Client: Here are the two sequences, starting with the target, a thioesterase domain-containing protein from Pseudomonadota. Target: MTQPEQTPGADLHYRALERLYTAAPVNHLFESALAIEERGRSRITFQVTEQTYHAAGAAHGTIYFKMLDDAAFYAANTLVTDRFLLTTSFNLHFTKPVRMGEVVAEGRWVSGKRRVFVAEARLVDAEGEEIGRGTGTFMRSHIPLAGLPGYSPEG
And the starting design, an 82-residue minibinder. Binder: MTYIVQLSPNVTVIVDLTPTPDDDDGDDDDDDLRYTVEATFTILSDDDDDLAAHHGEAQMVAFFYVDQEISYFEQELRRRRR

Structure prediction before any mutation:
Amino acid sequence: MTQPEQTPGADLHYRALERLYTAAPVNHLFESALAIEERGRSRITFQVTEQTYHAAGAAHGTIYFKMLDDAAFYAANTLVTDRFLLTTSFNLHFTKPVRMGEVVAEGRWVSGKRRVFVAEARLVDAEGEEIGRGTGTFMRSHIPLAGLPGYSPEG
Amino acid sequence: MTYIVQLSPNVTVIVDLTPTPDDDDGDDDDDDLRYTVEATFTILSDDDDDLAAHHGEAQMVAFFYVDQEISYFEQELRRRRR
């Protein structure tokens, strides 16, 4: 039997993950946006401004760590439609200072389909230069995605 | 530097930060500030429910220490340019 490879539920899942990201409390401090266009990949965009630094009360660590971890995390969670994943470890490198402008984290699932997942991300500035990257491990949790703020259709 | 934070009896966050000075001998024409900081955080738990309950807190702990290290390192780089 030939089924459409583009399962309708997959797109709904990606949109729900995007809403989950926006609803997460820590993301209320930042105006960053998650986009998921295909399985195993994610993209998080953030505009770095003077006000962004002051509004968040955070410095460069928020941009490096948060964007890389989130991008890898959500890339991996595209494969899991019923449970929230949990980051269990993450290793990252910061290679250049963050400058004002658009910064993009590109996440990619690497391996794992059931309980443990490996995913990576890189952070690219407006000039296309990589300013950081990381690799993390994520575990399937007992937390249902259904009912988490933002993920449910009710929002 | 290594920070160990016990969030509960069953959840430990380990944040390991290793700043690595750029191997730049100063002979290169490189105006960009360059540095490498390797950061690893690990959340140890053998209780899935307790891990889930503290996961957000664990991430915020790691975020805090990574931010401190980057801020310190960038401040030192600016001091060296004086």
Where do the two meet?

Consultant: Two parts of the binder do the work. Its third strand, roughly residues 35 to 43, lies along the target strand from Thr88 to Phe94, with backbone hydrogen bonds at the binder's Val37, Ala39, Phe41 and Ile43. Its long helix, from about Asp48 to Glu74, covers a greasy patch around the target's Phe65, Leu86 and Phe94, with polar contacts to His60, Asp69 and His142 around it. Every structure and every binding call here is computed; nothing has been measured. The starting design is the first incumbent, and each candidate is judged against the incumbent of its moment.

Client: What's the predicted binding verdict on F63M?

Consultant: Indifferent: no real change is predicted, so the incumbent stays. Phe63 is on the binder's helix, against the target's Thr62 and Phe65. Met63 keeps Phe65 but loses Thr62, while the neighboring Val66 picks up Gly61. Methionine is also large and nonpolar, which probably explains why it serves here.

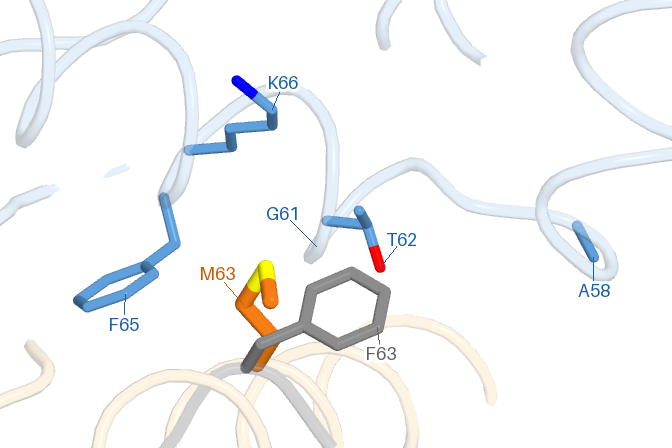
F63M, with the old side chain in gray, the new one in orange and the target's Ala58, Gly61, Thr62, Phe65 and Lys66 in blue. Each close-up shows one of several predicted models, with close polar atoms joined by dashes; the text counts only contacts that most of the models share.

Client: If we make I43A, do we lose predicted affinity?

Consultant: No, the predicted affinity is kept, though not improved, and the incumbent stays. Ile43 sits at the end of the binder's strand, and its backbone pairs with the backbone of the target's Thr88. Ala43 keeps that pairing, which any side chain here could in principle allow. Some helix contacts do shift: Ala52 gains Leu86, while His55, Asp67 and Glu74 each lose one.

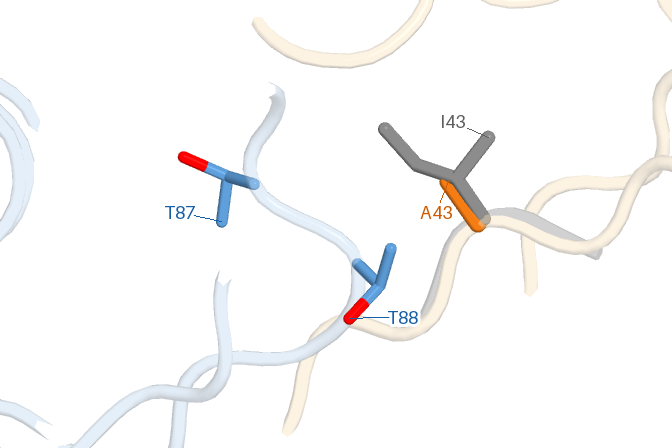
I43A beside the target's Thr87 and Thr88.

Client: I would like to ask, if you don't mind, whether F41T is bad news for the predicted binding.

Consultant: Yes, it's bad news: the candidate is predicted to bind less well, and the incumbent stays. Phe41, mid-strand on the binder, packs against the target's Phe65, Thr87 and Phe90, and its backbone pairs with Phe90. With Thr41 the model offers no pose reliable enough to read contacts from. Threonine is smaller and more polar, so it likely fills this greasy spot poorly.

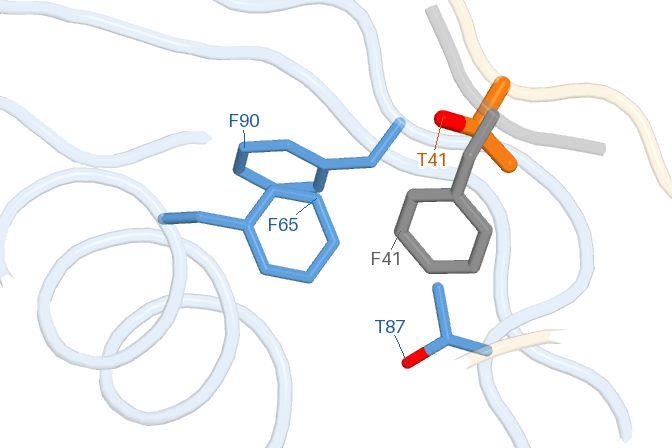
F41T beside the target's Phe65, Thr87 and Phe90.

Client: Is predicted binding to the target worse or better with A39S?

Consultant: Worse, by prediction, so the edit is not carried forward. Ala39 is in the middle of the binder's strand, where it touches the target's Leu92 and pairs with it backbone to backbone. The pose with Ser39 is too uncertain to interpret. The added hydroxyl is small but polar, and may be unwelcome against leucine.

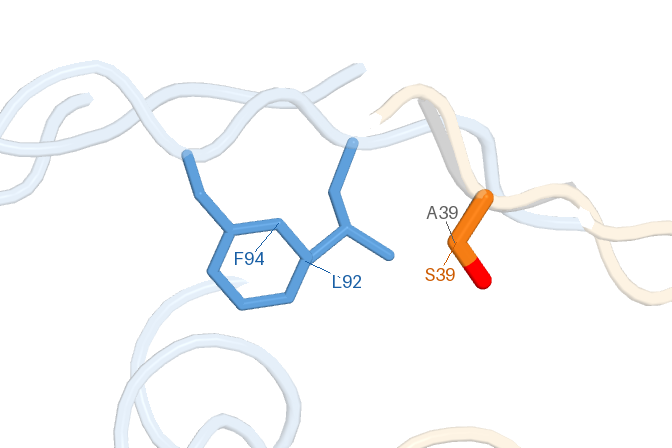
A39S beside the target's Leu92 and Phe94.

Client: Is the candidate carrying both D32Y and Y35V predicted to be a poorer binder than the incumbent?

Consultant: Yes, a poorer binder by prediction; the incumbent stays. Asp32, in the loop before the strand, forms a salt bridge with the target's Lys96, though it also lies near the like-charged Glu129. Tyr35, at the strand's start, hydrogen-bonds to Tyr64 and packs on Phe94, Lys96 and Pro97. Tyrosine cannot supply the lost negative charge, nor valine the lost hydroxyl and ring. The edits come together and the new pose is unclear, so neither can be blamed alone.

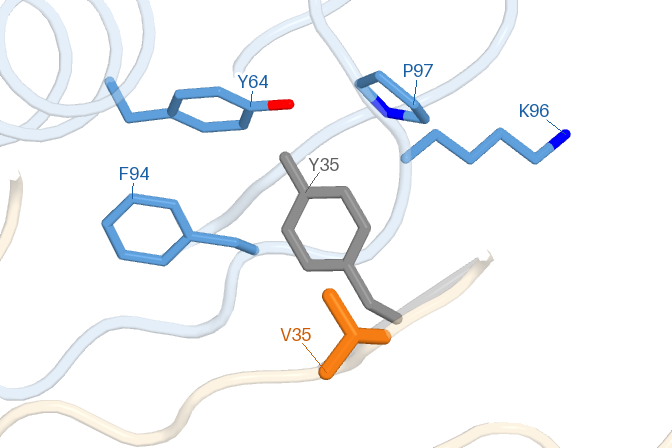
Y35V, one of the pair's two edits, beside the target's Tyr64, Phe94, Lys96 and Pro97.

Client: Would Q59N likely compromise the binder's predicted hold on the target?

Consultant: Yes, the hold is predicted to weaken, and the incumbent stays. Gln59, halfway along the binder's helix, hydrogen-bonds to the target's Asp69. Asparagine has the same amide on a shorter side chain, so it may not reach as well. That stays tentative, because no dependable contacts can be read for Asn59.

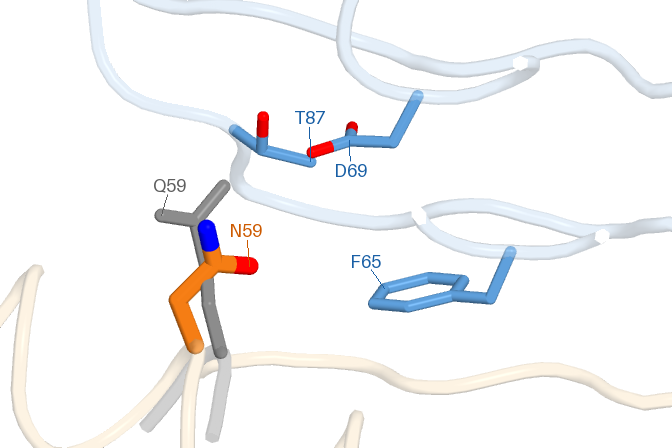
Q59N beside the target's Phe65, Asp69 and Thr87.

Client: What does the model say about T40F, favorable or unfavorable?

Consultant: Unfavorable: weaker binding is predicted, and the incumbent stays. Thr40, on the binder's strand, hydrogen-bonds to the target's Asn91. Phenylalanine's side chain has no group that can hydrogen-bond in the same way, which probably counts against it beside a polar asparagine. The model gives no trustworthy placement for Phe40.

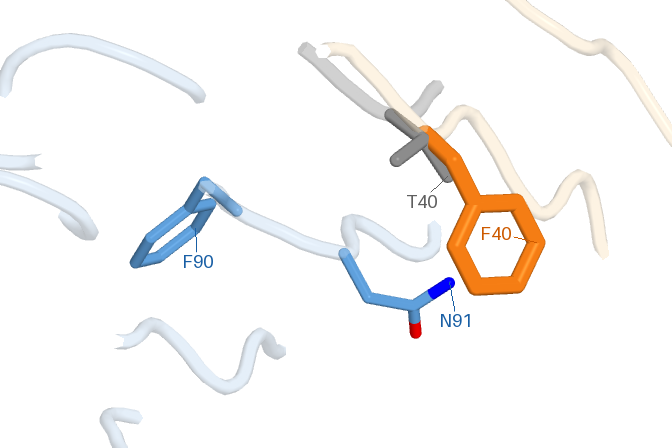
T40F beside the target's Phe90 and Asn91.

Client: If we make M60Y, does the predicted affinity fall?

Consultant: No, it is predicted to hold steady, without a gain, so the incumbent stays. Met60 is on the binder's helix but has no lasting contact with the target, and neither does Tyr60. With nothing at the interface to lose, a neutral result is unsurprising.

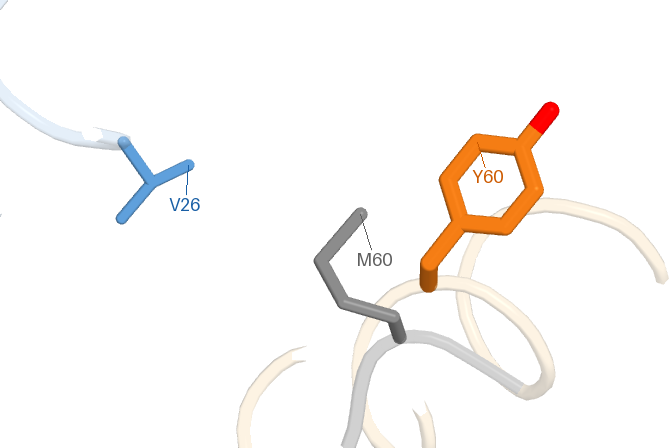
M60Y, with the target's Val26 drawn.

Client: And L51K: is that bad news for predicted binding?

Consultant: Yes, the prediction is weaker binding, and the incumbent stays. Leu51, near the start of the binder's helix, packs on the target's Leu86. Lysine brings a positive charge to a contact between two greasy side chains, a likely reason for the loss. Where Lys51 itself would settle is not clear from the model.

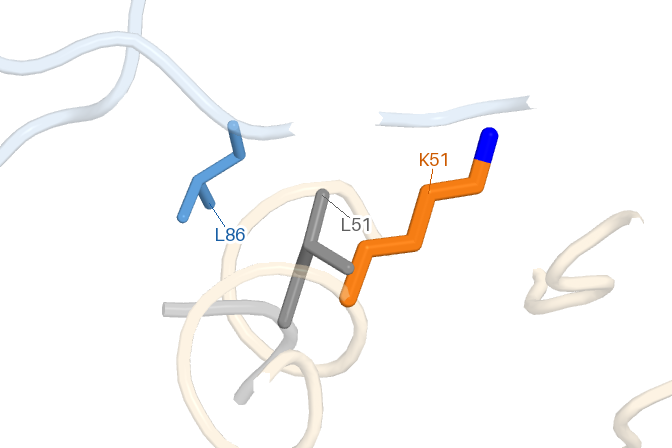
L51K beside the target's Leu86.

Client: Is predicted binding better or worse with T42P?

Consultant: Worse, according to the prediction, so Thr42 remains in the incumbent. It sits on the binder's strand, against the target's Ser89. Proline has no backbone NH to offer and generally suits strands badly, so it may disturb the strand itself. The candidate's pose is too doubtful to show which contacts survive.

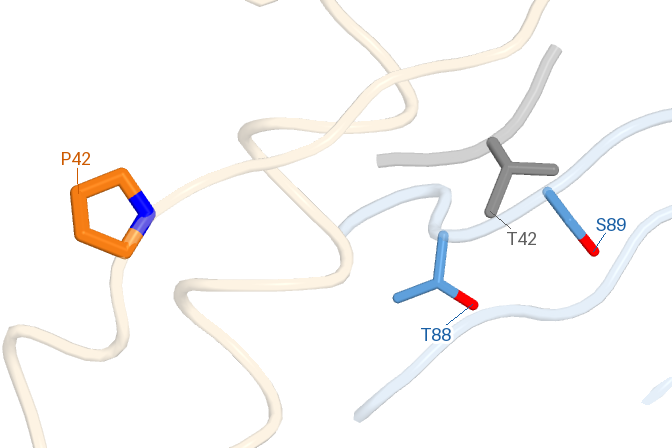
T42P, with the variant laid onto the earlier design's pose, beside the target's Thr88 and Ser89.

Client: Is the D31G candidate predicted to bind more poorly than the incumbent?

Consultant: No, it is predicted to be the better binder, and it becomes the new incumbent, so Gly31 is carried forward. Position 31 is in the aspartate-rich loop before the binder's strand, and neither Asp31 nor Gly31 steadily touches the target. Elsewhere, Glu74 even loses its contacts with the target's His60. The contacts therefore don't explain the gain.

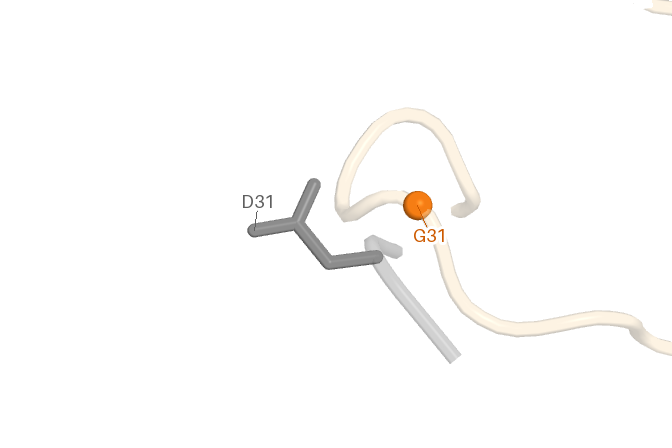
D31G, with the old binder laid onto the new pose and no target residue close enough to be drawn.

Client: On top of Gly31, would I70F likely compromise the predicted hold?

Consultant: Very likely: a large loss is predicted, and the Gly31 design stays the incumbent. Ile70, toward the far end of the binder's helix, packs on the target's Phe94. Phenylalanine is also greasy, so the trouble may be its larger, flat ring rather than polarity. No reliable pose is available to confirm that.

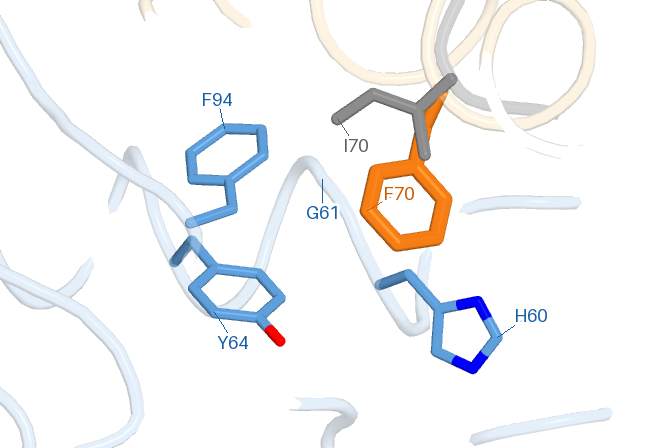
I70F beside the target's His60, Gly61, Tyr64 and Phe94.

Client: What's the predicted verdict on A39S, now tried in the Gly31 incumbent?

Consultant: Unfavorable again, and this time the predicted loss is large; Ala39 stays. As before, Ala39 packs on the target's Leu92 and shares backbone hydrogen bonds with it, and as before Ser39 yields no pose worth reading. The same inference holds: a polar hydroxyl seems ill placed here.

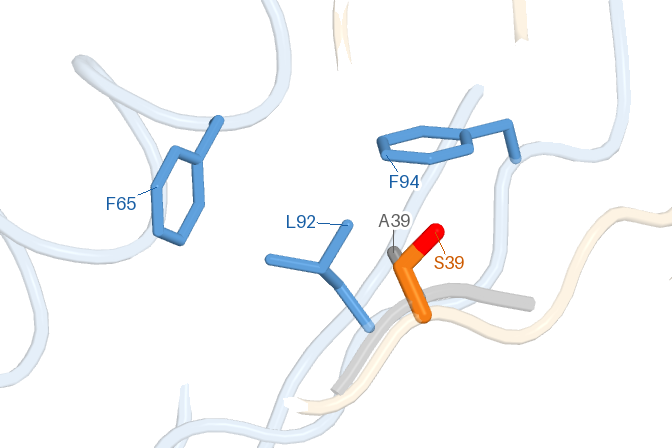
A39S in the Gly31 design, beside the target's Phe65, Leu92 and Phe94.

Client: If we make H55R, do we lose predicted affinity?

Consultant: Yes, affinity is predicted to fall, and the incumbent stays. His55, on the binder's helix, packs on the target's Leu86 and Thr87 and hydrogen-bonds to the backbone of Thr87. Arg55 swaps these for salt bridges with Asp69 and Asp70, packing on Phe73 and a hydrogen bond to Thr87. Gln59 also gains Asp70, but Asp67 loses Gly61. The new charge pairs look attractive, yet apparently don't make up for what is given up.

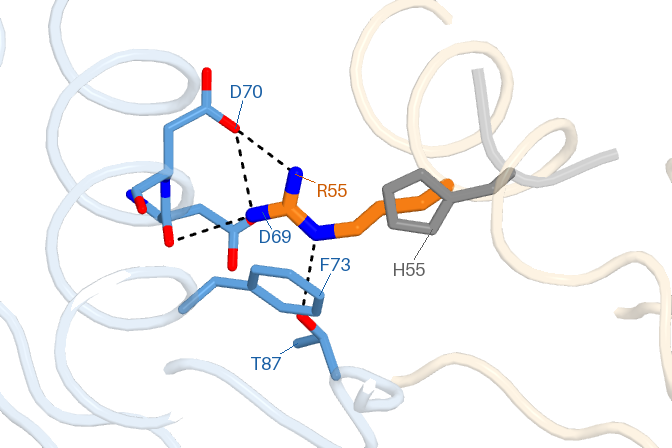
H55R, with the old binder laid onto the new pose, beside the target's Asp69, Asp70, Phe73 and Thr87.

Client: I would also ask about T36S and F63M together: bad news for predicted binding?

Consultant: Yes, weaker binding is predicted, and the incumbent stays. Residue 36, on the binder's strand, only grazes the target's His93 and Phe94, whether threonine or serine. On the helix, Phe63 touches Phe65 and Lys66, while Met63 touches Thr62 and Phe65. F63M alone was neutral in the starting design, but this background has Gly31. The contacts don't settle whether T36S, the pairing or the background is responsible.

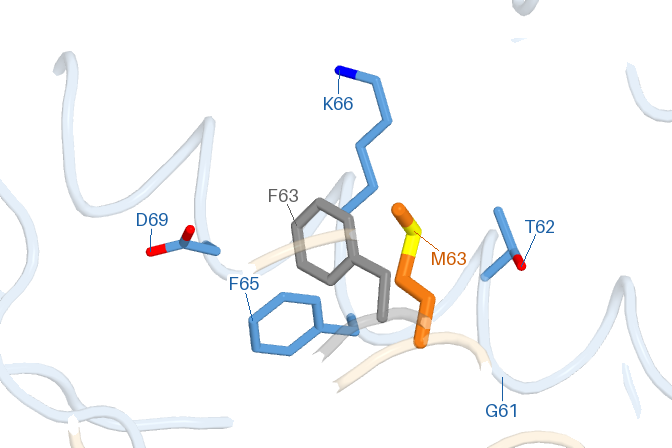
F63M, one of the pair's two edits, beside the target's Gly61, Thr62, Phe65, Lys66 and Asp69.

Client: Is predicted binding better or worse with F41I and Q59L together?

Consultant: Better, by a large predicted margin. This becomes the incumbent, carrying Ile41 and Leu59 along with Gly31. On the strand, Ile41 gives up Phe41's packing on the target's Thr87 and Phe90 but keeps Phe65 and the backbone pairing with Phe90. On the helix, Leu59 trades Gln59's hydrogen bond to Asp69 for light contact with Phe65, Asp69 and Thr87. Elsewhere, Tyr35 gains Phe94 and Asp48 gains a salt bridge with Arg115. Two nonpolar side chains near Phe65 may suit each other, but the credit can't be divided between them.

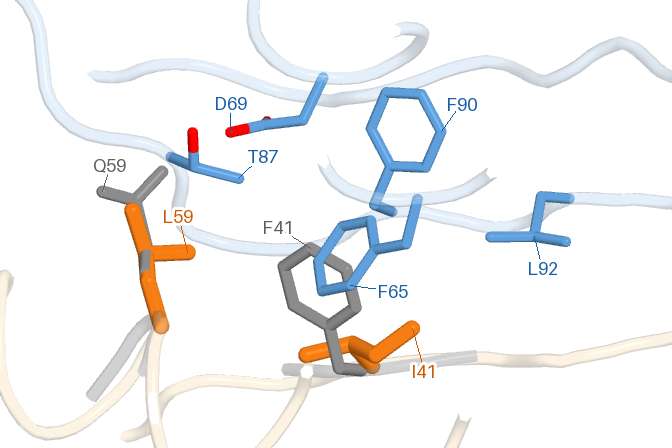
F41I and Q59L beside the target's Phe65, Asp69, Thr87, Phe90 and Leu92.

Client: Is the A39E candidate predicted to be a poorer binder than this incumbent?

Consultant: Yes, a much poorer one by prediction, so Ala39 remains. In the incumbent, its backbone hydrogen-bonds to the target's Asn91 and Leu92, and its side chain packs on Leu92. Glutamate is larger and charged, a likely mismatch with that leucine. The model settles on no believable pose for it.

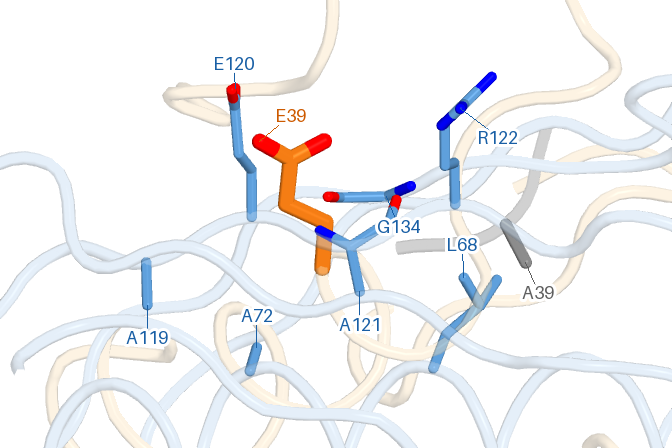
A39E, with the variant laid onto the earlier design's pose and the target's Leu68, Ala72, Ala119, Glu120, Ala121, Arg122 and Gly134 drawn.

Client: Would F63I likely compromise the predicted hold?

Consultant: Yes, severely, by prediction, and the incumbent stays. Phe63 packs on the target's Thr62, Phe65 and Lys66; Ile63 keeps the first two and loses Lys66. Its helix neighbors suffer as well: Ala62 loses Phe65, and Val66 and Asp67 lose Gly61. New contacts from Glu38 to Asn91 and from Leu51 to Met139 don't offset this. Isoleucine is greasy but smaller than phenylalanine, so it may leave the patch underfilled.

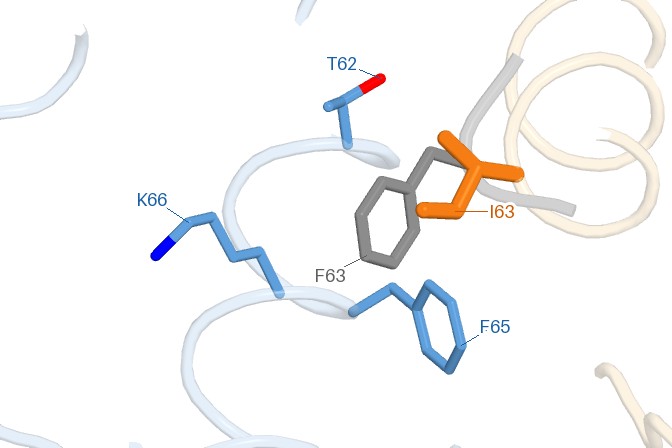
F63I beside the target's Thr62, Phe65 and Lys66.

Client: What's the predicted binding verdict on V66L?

Consultant: Favorable: stronger binding is predicted, and Leu66 joins the incumbent. Val66, on the binder's helix, packs on the target's Gly61 and Phe65, and Leu66 touches the same two. Around it, Leu59 now packs on Phe65, and Asp67 gains a hydrogen bond to Thr62 while losing its packing on Gly61. Leucine's extra bulk may help cover Phe65.

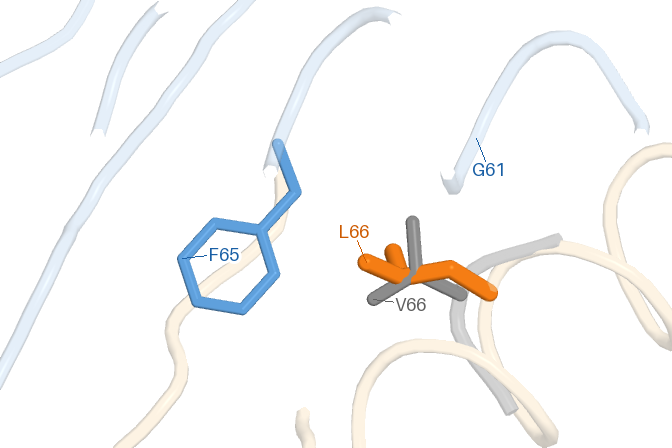
V66L beside the target's Gly61 and Phe65.

Client: Which design stands as the overall best, and what does it carry?

Consultant: The V66L candidate, predicted to bind far better than the starting design. It carries D31G, F41I, Q59L and V66L. Best design: MTYIVQLSPNVTVIVDLTPTPDDDDGDDDDGDLRYTVEATITILSDDDDDLAAHHGEALMVAFFYLDQEISYFEQELRRRRR

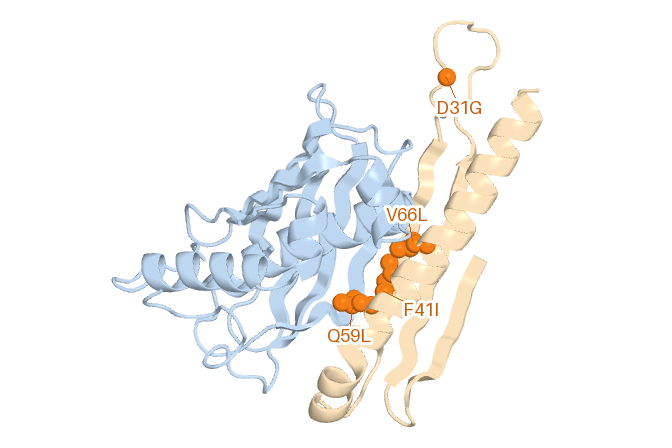
The whole final complex, with the target in pale blue, the binder in pale orange and the side chains that differ from the start as orange spheres.

Client: So what does this target want from a binder?

Consultant: The predictions favor a strand that pairs with the target's Thr88 to Phe94 and a helix that covers Phe65 with nonpolar side chains.

On the strand, keep position 39 small and nonpolar: serine, tried twice, and glutamate all score as losses beside Leu92. Keep threonine at 40, near Asn91, rather than phenylalanine, and avoid proline at 42. Position 43 tolerates alanine, at least in the starting design. At 41, threonine is disfavored, while isoleucine does well alongside Leu59; that benefit belongs to the pair. At 59 itself, asparagine is disfavored.

On the helix, the predictions favor leucine over lysine at 51, histidine over arginine at 55, leucine over valine at 66 and isoleucine over phenylalanine at 70. Phenylalanine is the safest choice at 63: isoleucine is heavily penalized, and methionine is neutral alone in the starting design but part of a losing pair later.

Around the edge, the final model places Asp32 with Arg99, Asp48 with Arg115, and Asp67 with Gly61 and Thr62. These acids look worth keeping, but no edit tests any of them alone. Asp32 and Tyr35 change only together, so their separate worth stays open. Glycine at 31 is favored for reasons the contacts don't reveal, and position 60, which faces no steady partner, seems free to vary.

In short, the predictions favor nonpolar side chains of the right size over Phe65, Leu86 and Phe94, and they warn that an attractive new charge pair, as with Arg55, may not repay the contacts it replaces.